# Design review of a minibinder against a Spirosoma DUF4347 domain-containing protein

The target was a DUF4347 domain-containing protein from Spirosoma.

Target sequence: MAMVHLYDNTPSTRFGIDNSVASGANARSEDRIKKPVINVNEMRQALDDLLRTNTSVEQLLIETHGGPGKIGIGVDVIDHTFVNSWFGDRGYERLFASSARILFNGCNVAEGANGWRFLEAFGTVFLKLNGGQVTGWTSGGSSNPFNGHVVHLWGDVRSVFFAPGGTILERFEQ

Starting binder: MKFSPNFDKLPEKAKKGIDKFTKEFGSKDELSDEDFLIIFKYMQEEGLSDDEVIDTFDTLGEEI

Predicted starting complex, target first:
């Protein structure tokens, strides 16, 4: 069973210095399957590649830009209303092992009512077969100046738990 | 705003340095480079090495 790190590989400049998501992803991803992407089409290609190789995913870390109930990959923005249209009916639910975890490390992805809707929409598409959890931050993160890794010092985490078959079992905020 | 769940994983000295920052400046939506330097300094004052401070920042960014 595999640990997959899917990350936005577009260049990003913060505070007048280059603090790309790829730099942080590389430091965290030493033992993971790395899937660098620059847009939604490349994200789907990465997921298609995992299907083609019969990869069984235990954990998918999605490291992108974020906002309340949405993620950004390069110039593409995906909110809760577009999750099914981008990813539905493509067989991606077959990627995930039982009790799989999908983790959004982007800022604010789980914030507000739209945050819940996004986690629910994502799990409805990806975890409907074997269940699992979808998790994200309700708060922002900050890149530290020493290695560029994102730090979440304050804030809550939201999870939505799914049964096999796609029924929501629990919504949890820690 | 409460500390993230990863805060509980930190060594006590790191918690003390971060708590000192939080008591002086409060919680913030975004940390500046200067804020990180202050937090770094406070953890060093508690006895952490440079590498231990960087490890603390990495722990605070771990997926949950």
């Amino acid at each position: 069973m595999a640990m997959v790190h899917l990350y936005d590989n577009t260049p990003s400049t913060r505070f007048g210095i280059d603090n790309s998501v790829a730099s942080g992803a590389n430091a965290r991803s030493e033992d993971r399957i790395k899937k660098p992407v620059i847009n939604v089409n490349e994200m789907r290609q990465a997921l298609d590649d995992l299907l083609r190789t019969n990869t069984s995913v235990e954990q998918l870390l999605i490291e992108t830009h974020g906002g309340p109930g949405k993620i950004g990959i390069g110039v593409d923005v995906i909110d809760h209303t577009f999750v099914n249209s981008w990813f539905g009916d493509r067989g991606y639910e077959r990627l995930f092992a039982s009790s799989a975890r999908i983790l959004f490390n982007g800022c604010n992805v789980a914030e507000g009512a739209n945050g819940w809707r996004f986690l629910e929409a994502f799990g409805t598409v990806f975890l409907k077969l074997n269940g699992g959890q979808v998790t994200g931050w309700t708060s922002g993160g900050s890149s530290n100046p020493f290695n560029g890794h994102v730090v979440h010092l304050w804030g809550d985490v939201r999870s939505v738990f799914f049964a096999p078959g796609g029924t929501i079992l629990e919504r949890f905020e820690q | 705003m409460k500390f993230s769940p990863n805060f509980d994983k930190l060594p006590e000295k790191a918690k003390k340095g971060i708590d000192k920052f939080t008591k002086e400046f409060g919680s913030k939506d975004e940390l500046s480079d200067e804020d990180f330097l202050i937090i770094f300094k406070y953890m060093q004052e508690e006895g952490l090495s440079d590498d231990e401070v960087i490890d603390t920042f990495d722990t605070l960014g771990e997926e949950i």

All structures and binding effects here were predicted by a model, and experiments might show something different.

## Tryptophan in place of Ser4, asparagine in place of Glu30, tyrosine in place of Ile54, serine in place of Asp58

In the binder's loops, Ser4 hydrogen-bonded to the backbone of target His152 and Leu153, and Glu30 grazed Ser142. On helix 4, Ile54 lay against target Phe146, and Asp58 hydrogen-bonded to Asn147 and His149.

The variant ranked worse than the starting design, which remained the reference. It could not be placed reliably on the target, so no contacts explained the loss.

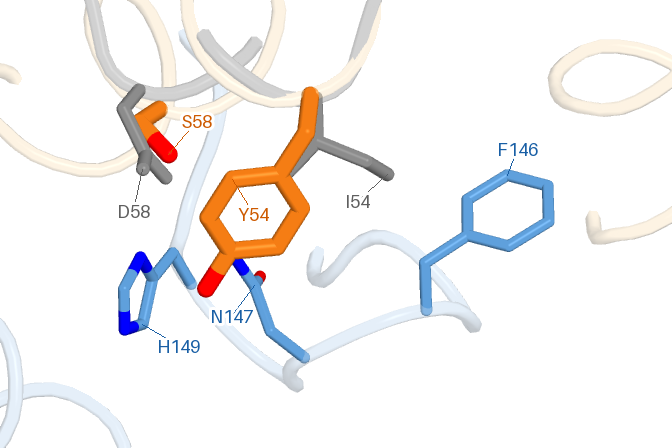
Tyrosine in place of Ile54 and serine in place of Asp58, overlaid on the earlier pose, with old side chains gray, new ones orange and target Phe146, Asn147 and His149 blue. Each close-up shows one of several predicted models, with close polar atoms joined by dashes; the text counts only contacts that most of the models share.

## Serine in place of Met1, tryptophan in place of Thr22 and Gly26, phenylalanine in place of Leu31

All four binder residues bordered target Trp154, Gly26 only marginally. Loop residue Leu31 also engaged target Ser142 and Leu153.

Predicted binding was far weaker, and no dependable complex emerged. Three larger aromatic side chains may have crowded target Trp154.

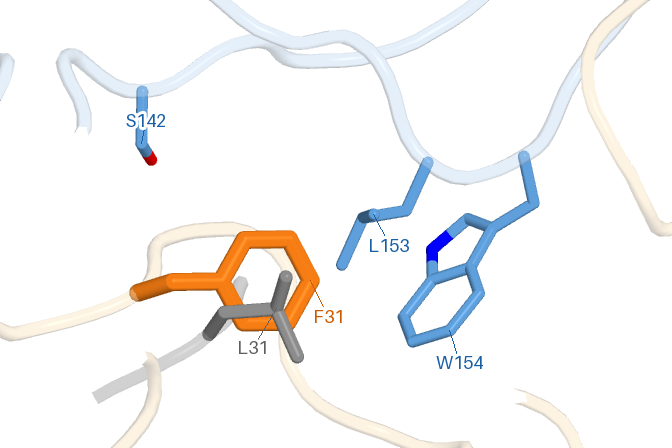
Phenylalanine in place of Leu31, with target Ser142, Leu153 and Trp154.

## Leucine in place of Lys2

The binder's Lys2, in the N-terminal loop, paired its backbone with target Gly155 and formed a salt bridge with Asp156.

With leucine there, the design ranked far lower and its placement was uncertain. Leucine cannot form a salt bridge, which suggested that the charge helped anchor this loop.

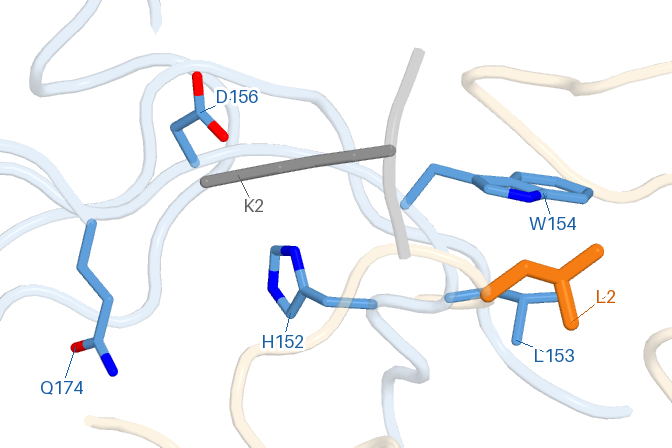
Leucine in place of Lys2, overlaid on the earlier pose near target Trp154 and Asp156.

## Lysine in place of Glu30, asparagine in place of Asp33, phenylalanine in place of Glu63

Binder Glu30 hardly reached target Ser142, while Asp33 on helix 3 met target Pro145. In the binder's tail, Glu63 formed a salt bridge with target Arg32 and rested on Leu103.

This variant ranked far better and became the reference. Phe63 settled against target Leu61, Leu103, Phe104, Asn105, Thr135 and Trp137. Lys30 gained a salt bridge to target Asp18, and Asn33 stayed on target Pro145. Burying a ring against that largely hydrophobic patch probably outweighed the lost charge pair, though the edits were not separated.

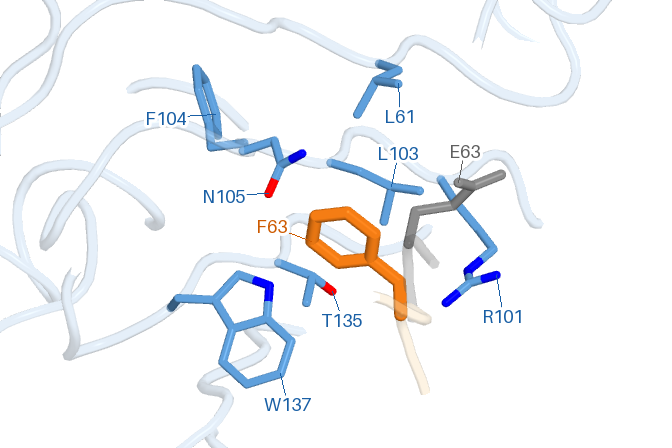
Phenylalanine in place of Glu63, with target Leu61, Leu103, Phe104 and Trp137.

## Proline in place of Ile64

The binder's last residue touched target Gln174 and hydrogen-bonded through its backbone to Arg101.

Predicted binding was stronger, and the edit was carried forward. Pro64 kept both contacts and added target Val157, while binder Lys30 gained a hydrogen bond to the backbone of target Gly141. Proline's restricted backbone may have steadied the tail.

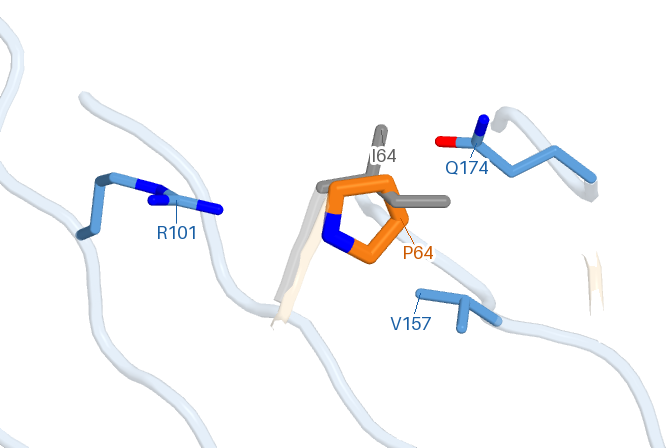
Proline in place of Ile64, with target Arg101, Val157 and Gln174.

## Leucine in place of Phe3, valine in place of Phe36, glutamine in place of Pro64

From helix 3, binder Phe36 covered target Ser142 through Pro145, plus Val151. At the binder's ends, Phe3 met target Leu153 and Trp154, and Pro64 met target Arg101, Val157 and Gln174.

The combination ranked far worse. Leu3 kept its partners, but Val36 reached only target Pro145, and Gln64 lost target Val157. Valine was probably too short to span this loop, although the other edits may have contributed.

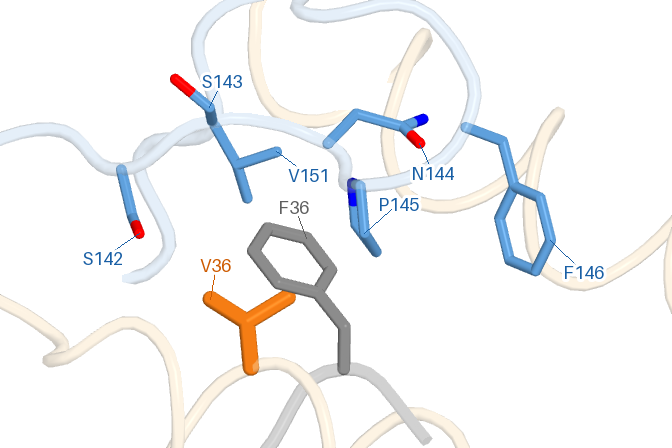
Valine in place of Phe36, with target Ser142 through Phe146 and Val151.

## Leucine in place of Ile18

Ile18, on the binder's second helix, leaned on target Leu153.

The ranking was essentially unchanged, and isoleucine stayed. Leucine made the same contact, so either hydrophobic shape appeared to fit.

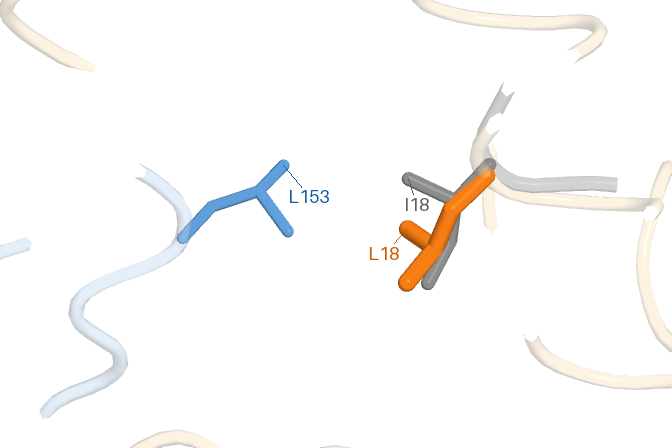
Leucine in place of Ile18, with target Leu153.

## Asparagine in place of Asp29, glutamate in place of Phe63, isoleucine in place of Pro64

Binder loop residue Asp29 skimmed target Asn108 and Gly140. The tail edits restored the starting residues where Phe63 covered the target's Leu103 patch and Pro64 met target Val157 and Gln174.

The variant was predicted to bind worse. Asn29 hydrogen-bonded to target Asn108 and the Gly140 backbone. Glu63 regained target Arg32 but kept only Leu103 from the patch, supporting the idea that burial mattered more here than charge pairing.

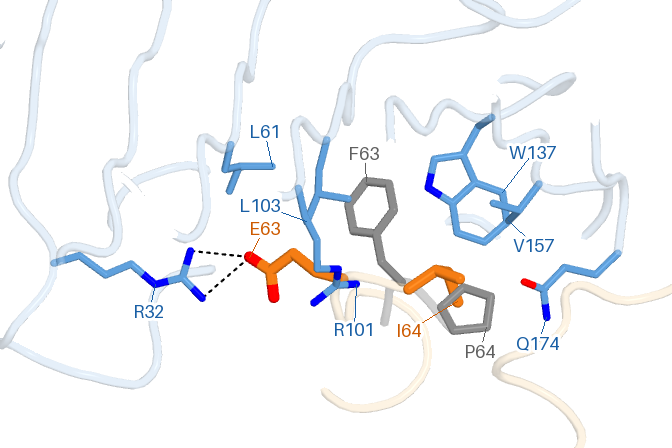
Glutamate in place of Phe63 and isoleucine in place of Pro64, with target Arg32, Leu103, Trp137 and Val157.

## Glutamate in place of Thr22, serine in place of Gly61, leucine in place of Phe63

Thr22 on helix 2 brushed target Trp154, Gly61 on helix 4 sat loosely near target Val150, and Phe63 occupied the hydrophobic patch.

Predicted binding was about the same, so the reference stood. Glu22 hydrogen-bonded to target Trp154, and Ser61 to the backbone of target Val150. Leu63 still reached target Leu103, Phe104 and Trp137. Either leucine served adequately or the new bonds offset its cost.

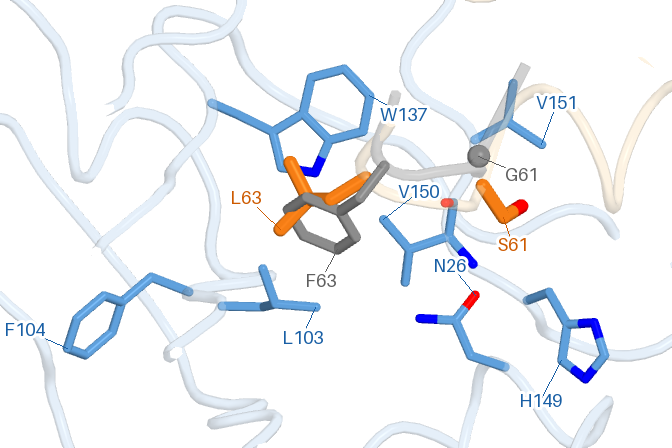
Leucine in place of Phe63 and serine in place of Gly61, with target Leu103, Trp137 and Val150.

## Phenylalanine in place of Thr22, leucine in place of Phe36, isoleucine in place of Gly61

Binder Thr22 and Gly61 made only glancing contacts, whereas Phe36 spread across the target's Ser142 to Pro145 stretch.

This design ranked far lower, with no trustworthy binding geometry. Losing the ring at 36 or adding bulk at the other positions could have been responsible.

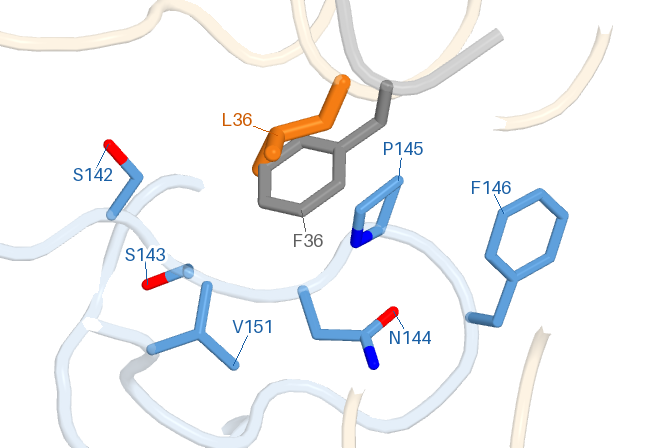
Leucine in place of Phe36, with target Ser142 through Phe146 and Val151.

## Asparagine in place of Ser4 and Asp29, leucine in place of Met43, aspartate in place of Glu45

Binder Ser4 touched target Trp137 and Trp154 and bonded to the His152 and Leu153 backbone. Asp29 scarcely reached the target, and Met43 and Glu45 on helix 3 had no lasting contact.

The variant ranked about level and was not kept. Asn4 preserved the backbone bonds, and Asn29 again bonded to target Asn108 and Gly140. Such bonds may gain little because they replace bonds to water.

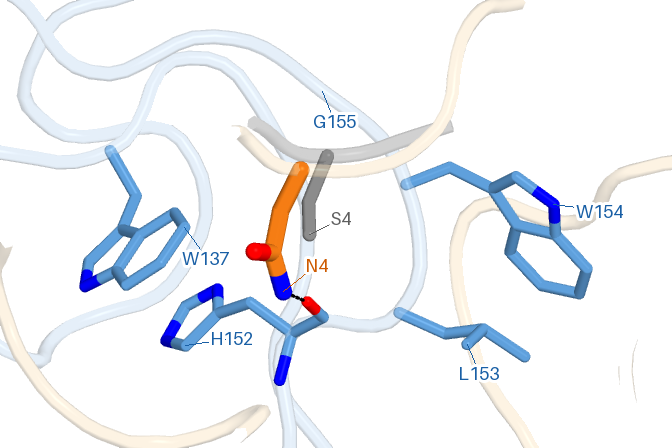
Asparagine in place of Ser4, with target Trp137, His152 and Leu153.

## Histidine in place of Pro5, arginine in place of Asp29, lysine in place of Phe63

Pro5 on helix 1 rested on target Val157 and Gln174. Binder Asp29 lay near target Asn108, and Phe63 covered the hydrophobic patch.

Predicted binding became far weaker, even though His5 added target Trp137 and Arg29 formed a salt bridge with target Glu111. Lys63 brought a positive charge onto the patch and close to target Arg28. Charge burial and repulsion were plausible causes, though not isolated.

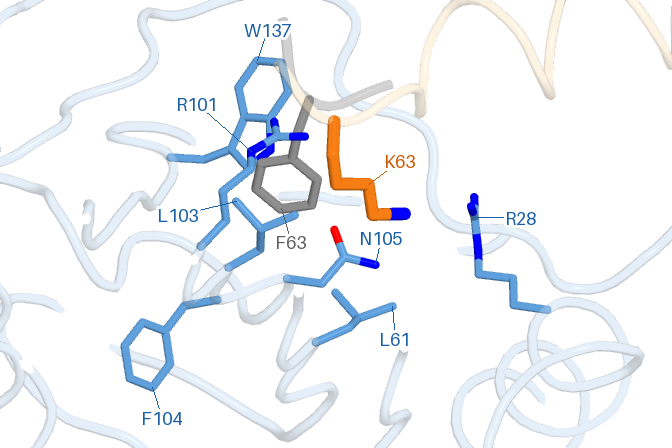
Lysine in place of Phe63, with target Arg28, Leu61 and Leu103.

## Tyrosine in place of Phe36 and Asp58, alanine in place of Leu60

Binder Phe36 spanned target Ser142 to Pro145. On helix 4, Asp58 bonded to target Asn147 and His149, and Leu60 sat against target Val151 and Leu153.

The variant ranked lower. Tyr36 kept the ring's contacts and added hydrogen bonds to target Ser142, while Tyr58 traded side-chain bonds for packing and a backbone bond. Ala60 barely reached the target, so lost hydrophobic contact was one likely cost.

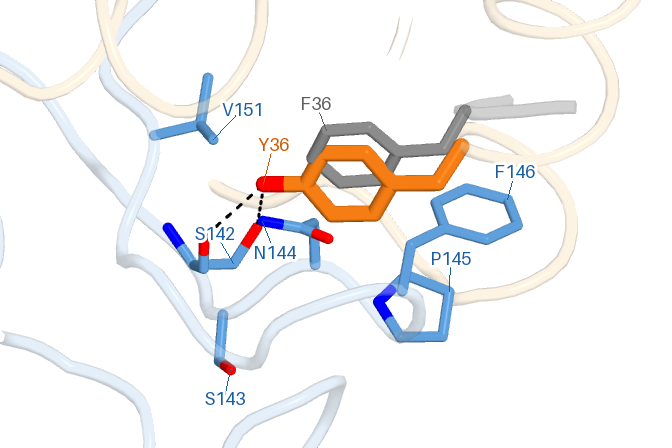
Tyrosine in place of Phe36, with target Ser142 through Phe146 and Val151.

## Serine in place of Lys13, tyrosine in place of Phe21, asparagine in place of Asp29, phenylalanine in place of Leu37

On helix 2, Lys13 had no stable contact and Phe21 grazed target Trp154. Binder Asp29 skirted target Asn108 and Gly140, and Leu37 on helix 3 touched target Phe146.

Together the edits ranked higher, giving a new reference. Tyr21 packed against target Trp154, Phe37 covered target Pro145 and Phe146, and Asn29 made its two hydrogen bonds. Since earlier variants with Asn29 had not improved, the aromatic edits seemed the likelier contributors, though neither was tested alone.

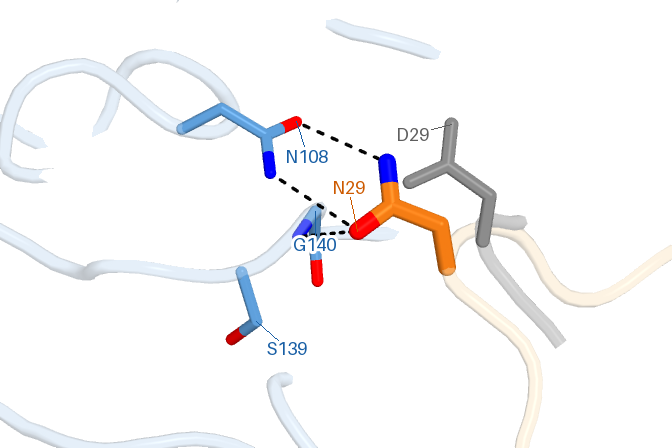
Asparagine in place of Asp29, with target Asn108, Ser139 and Gly140.

## Leucine in place of Phe36 and Phe63, threonine in place of Leu60

Binder Phe36 and Leu60 shared target Val151, with Leu60 also pairing its backbone with target His152. Phe63 lay on the target's Leu103 patch.

The design was predicted to bind far worse, and its position could not be resolved. Leucine at 63 had been tolerated once, which pointed tentatively to reduced packing at 36 and 60.

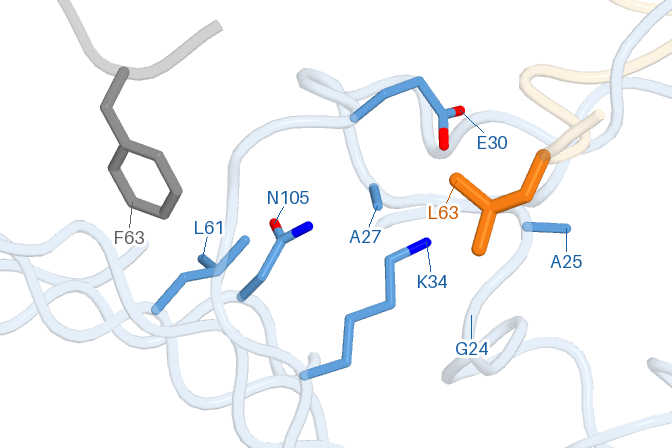
Leucine in place of Phe63, overlaid on the earlier pose with target Ala27, Leu61 and Asn105.

## Arginine in place of Lys2

Binder Lys2 still held target Gly155 by its backbone and Asp156 by its charge.

Predicted binding hardly moved, and lysine was retained. Arginine reproduced both interactions, which, set against the leucine result, suggested that positive charge was what mattered.

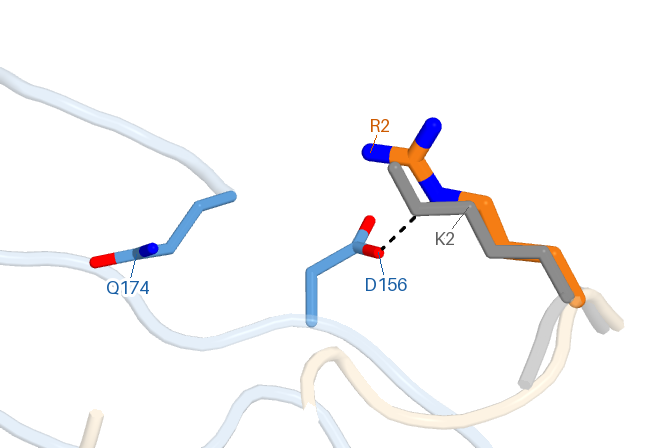
Arginine in place of Lys2, with target Asp156 and Gln174.

## Methionine in place of Ile54, tyrosine in place of Leu60, glutamine in place of Glu62, leucine in place of Phe63

Binder Ile54 touched target Phe146, and Leu60 met target Val151 through Leu153. In the tail, Glu62 brushed target Trp137 and Phe63 covered the patch.

This variant ranked far worse. Met54 added target Asn147, Tyr60 lay along target Val151 through Leu153, and Gln62 remained peripheral. Leu63 lost target Leu61 and Asn105 but gained Val157. Binder Ile18 lost target Leu153, perhaps displaced by the tyrosine, but the contacts did not clearly explain so large a drop.

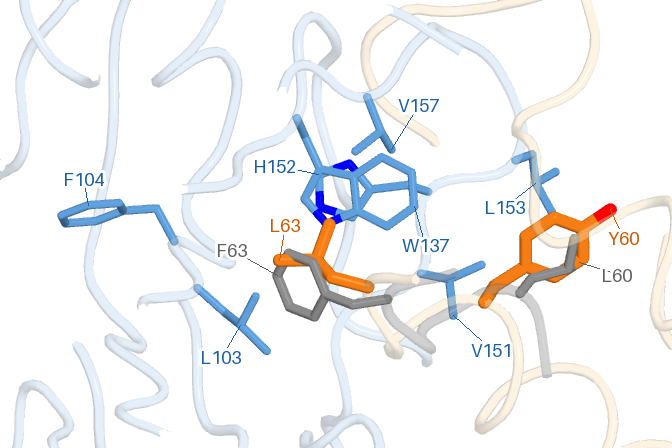
Leucine in place of Phe63 and tyrosine in place of Leu60, with target Leu103, Trp137, Val151 and Leu153.

## The final design and what the predictions favored

The best design ranked far better than the start and had a confidently predicted interface. It carried forward Ser13, Tyr21, Asn29, Lys30, Asn33, Phe37, Phe63 and Pro64.

Final binder: MKFSPNFDKLPESAKKGIDKYTKEFGSKNKLSNEDFFIIFKYMQEEGLSDDEVIDTFDTLGEFP

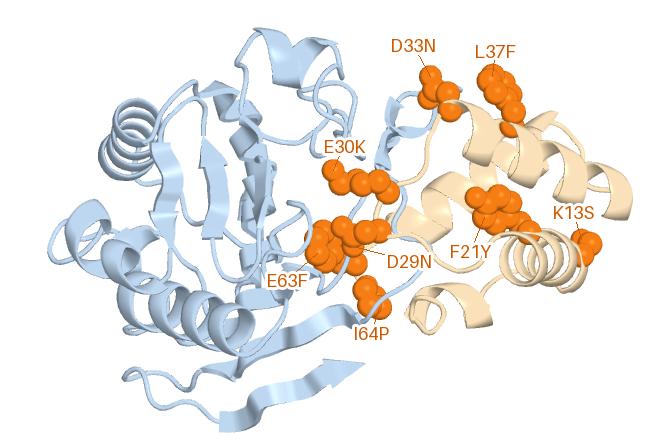
The final complex, with the target pale blue, the binder pale orange and side chains changed from the start as orange spheres.

The predictions favored hydrophobic coverage of three target surfaces. The Leu103 and Trp137 patch took phenylalanine at binder position 63, with proline beside it at 64. The target's Ser142 to Phe146 stretch took aromatic rings from binder positions 36, 37, 40 and 57. Target Val151, Leu153 and Trp154 were covered by binder residues including Phe3, Ile18, Tyr21, Leu31 and Leu60. The clearest polar preference was lysine or arginine at binder position 2, facing target Asp156.

The predictions argued against removing that charge and, from combined edits only, against charging position 63, shrinking Phe36, replacing Leu60 or adding several bulky rings around target Trp154. Extra hydrogen bonds did not reliably strengthen predicted binding.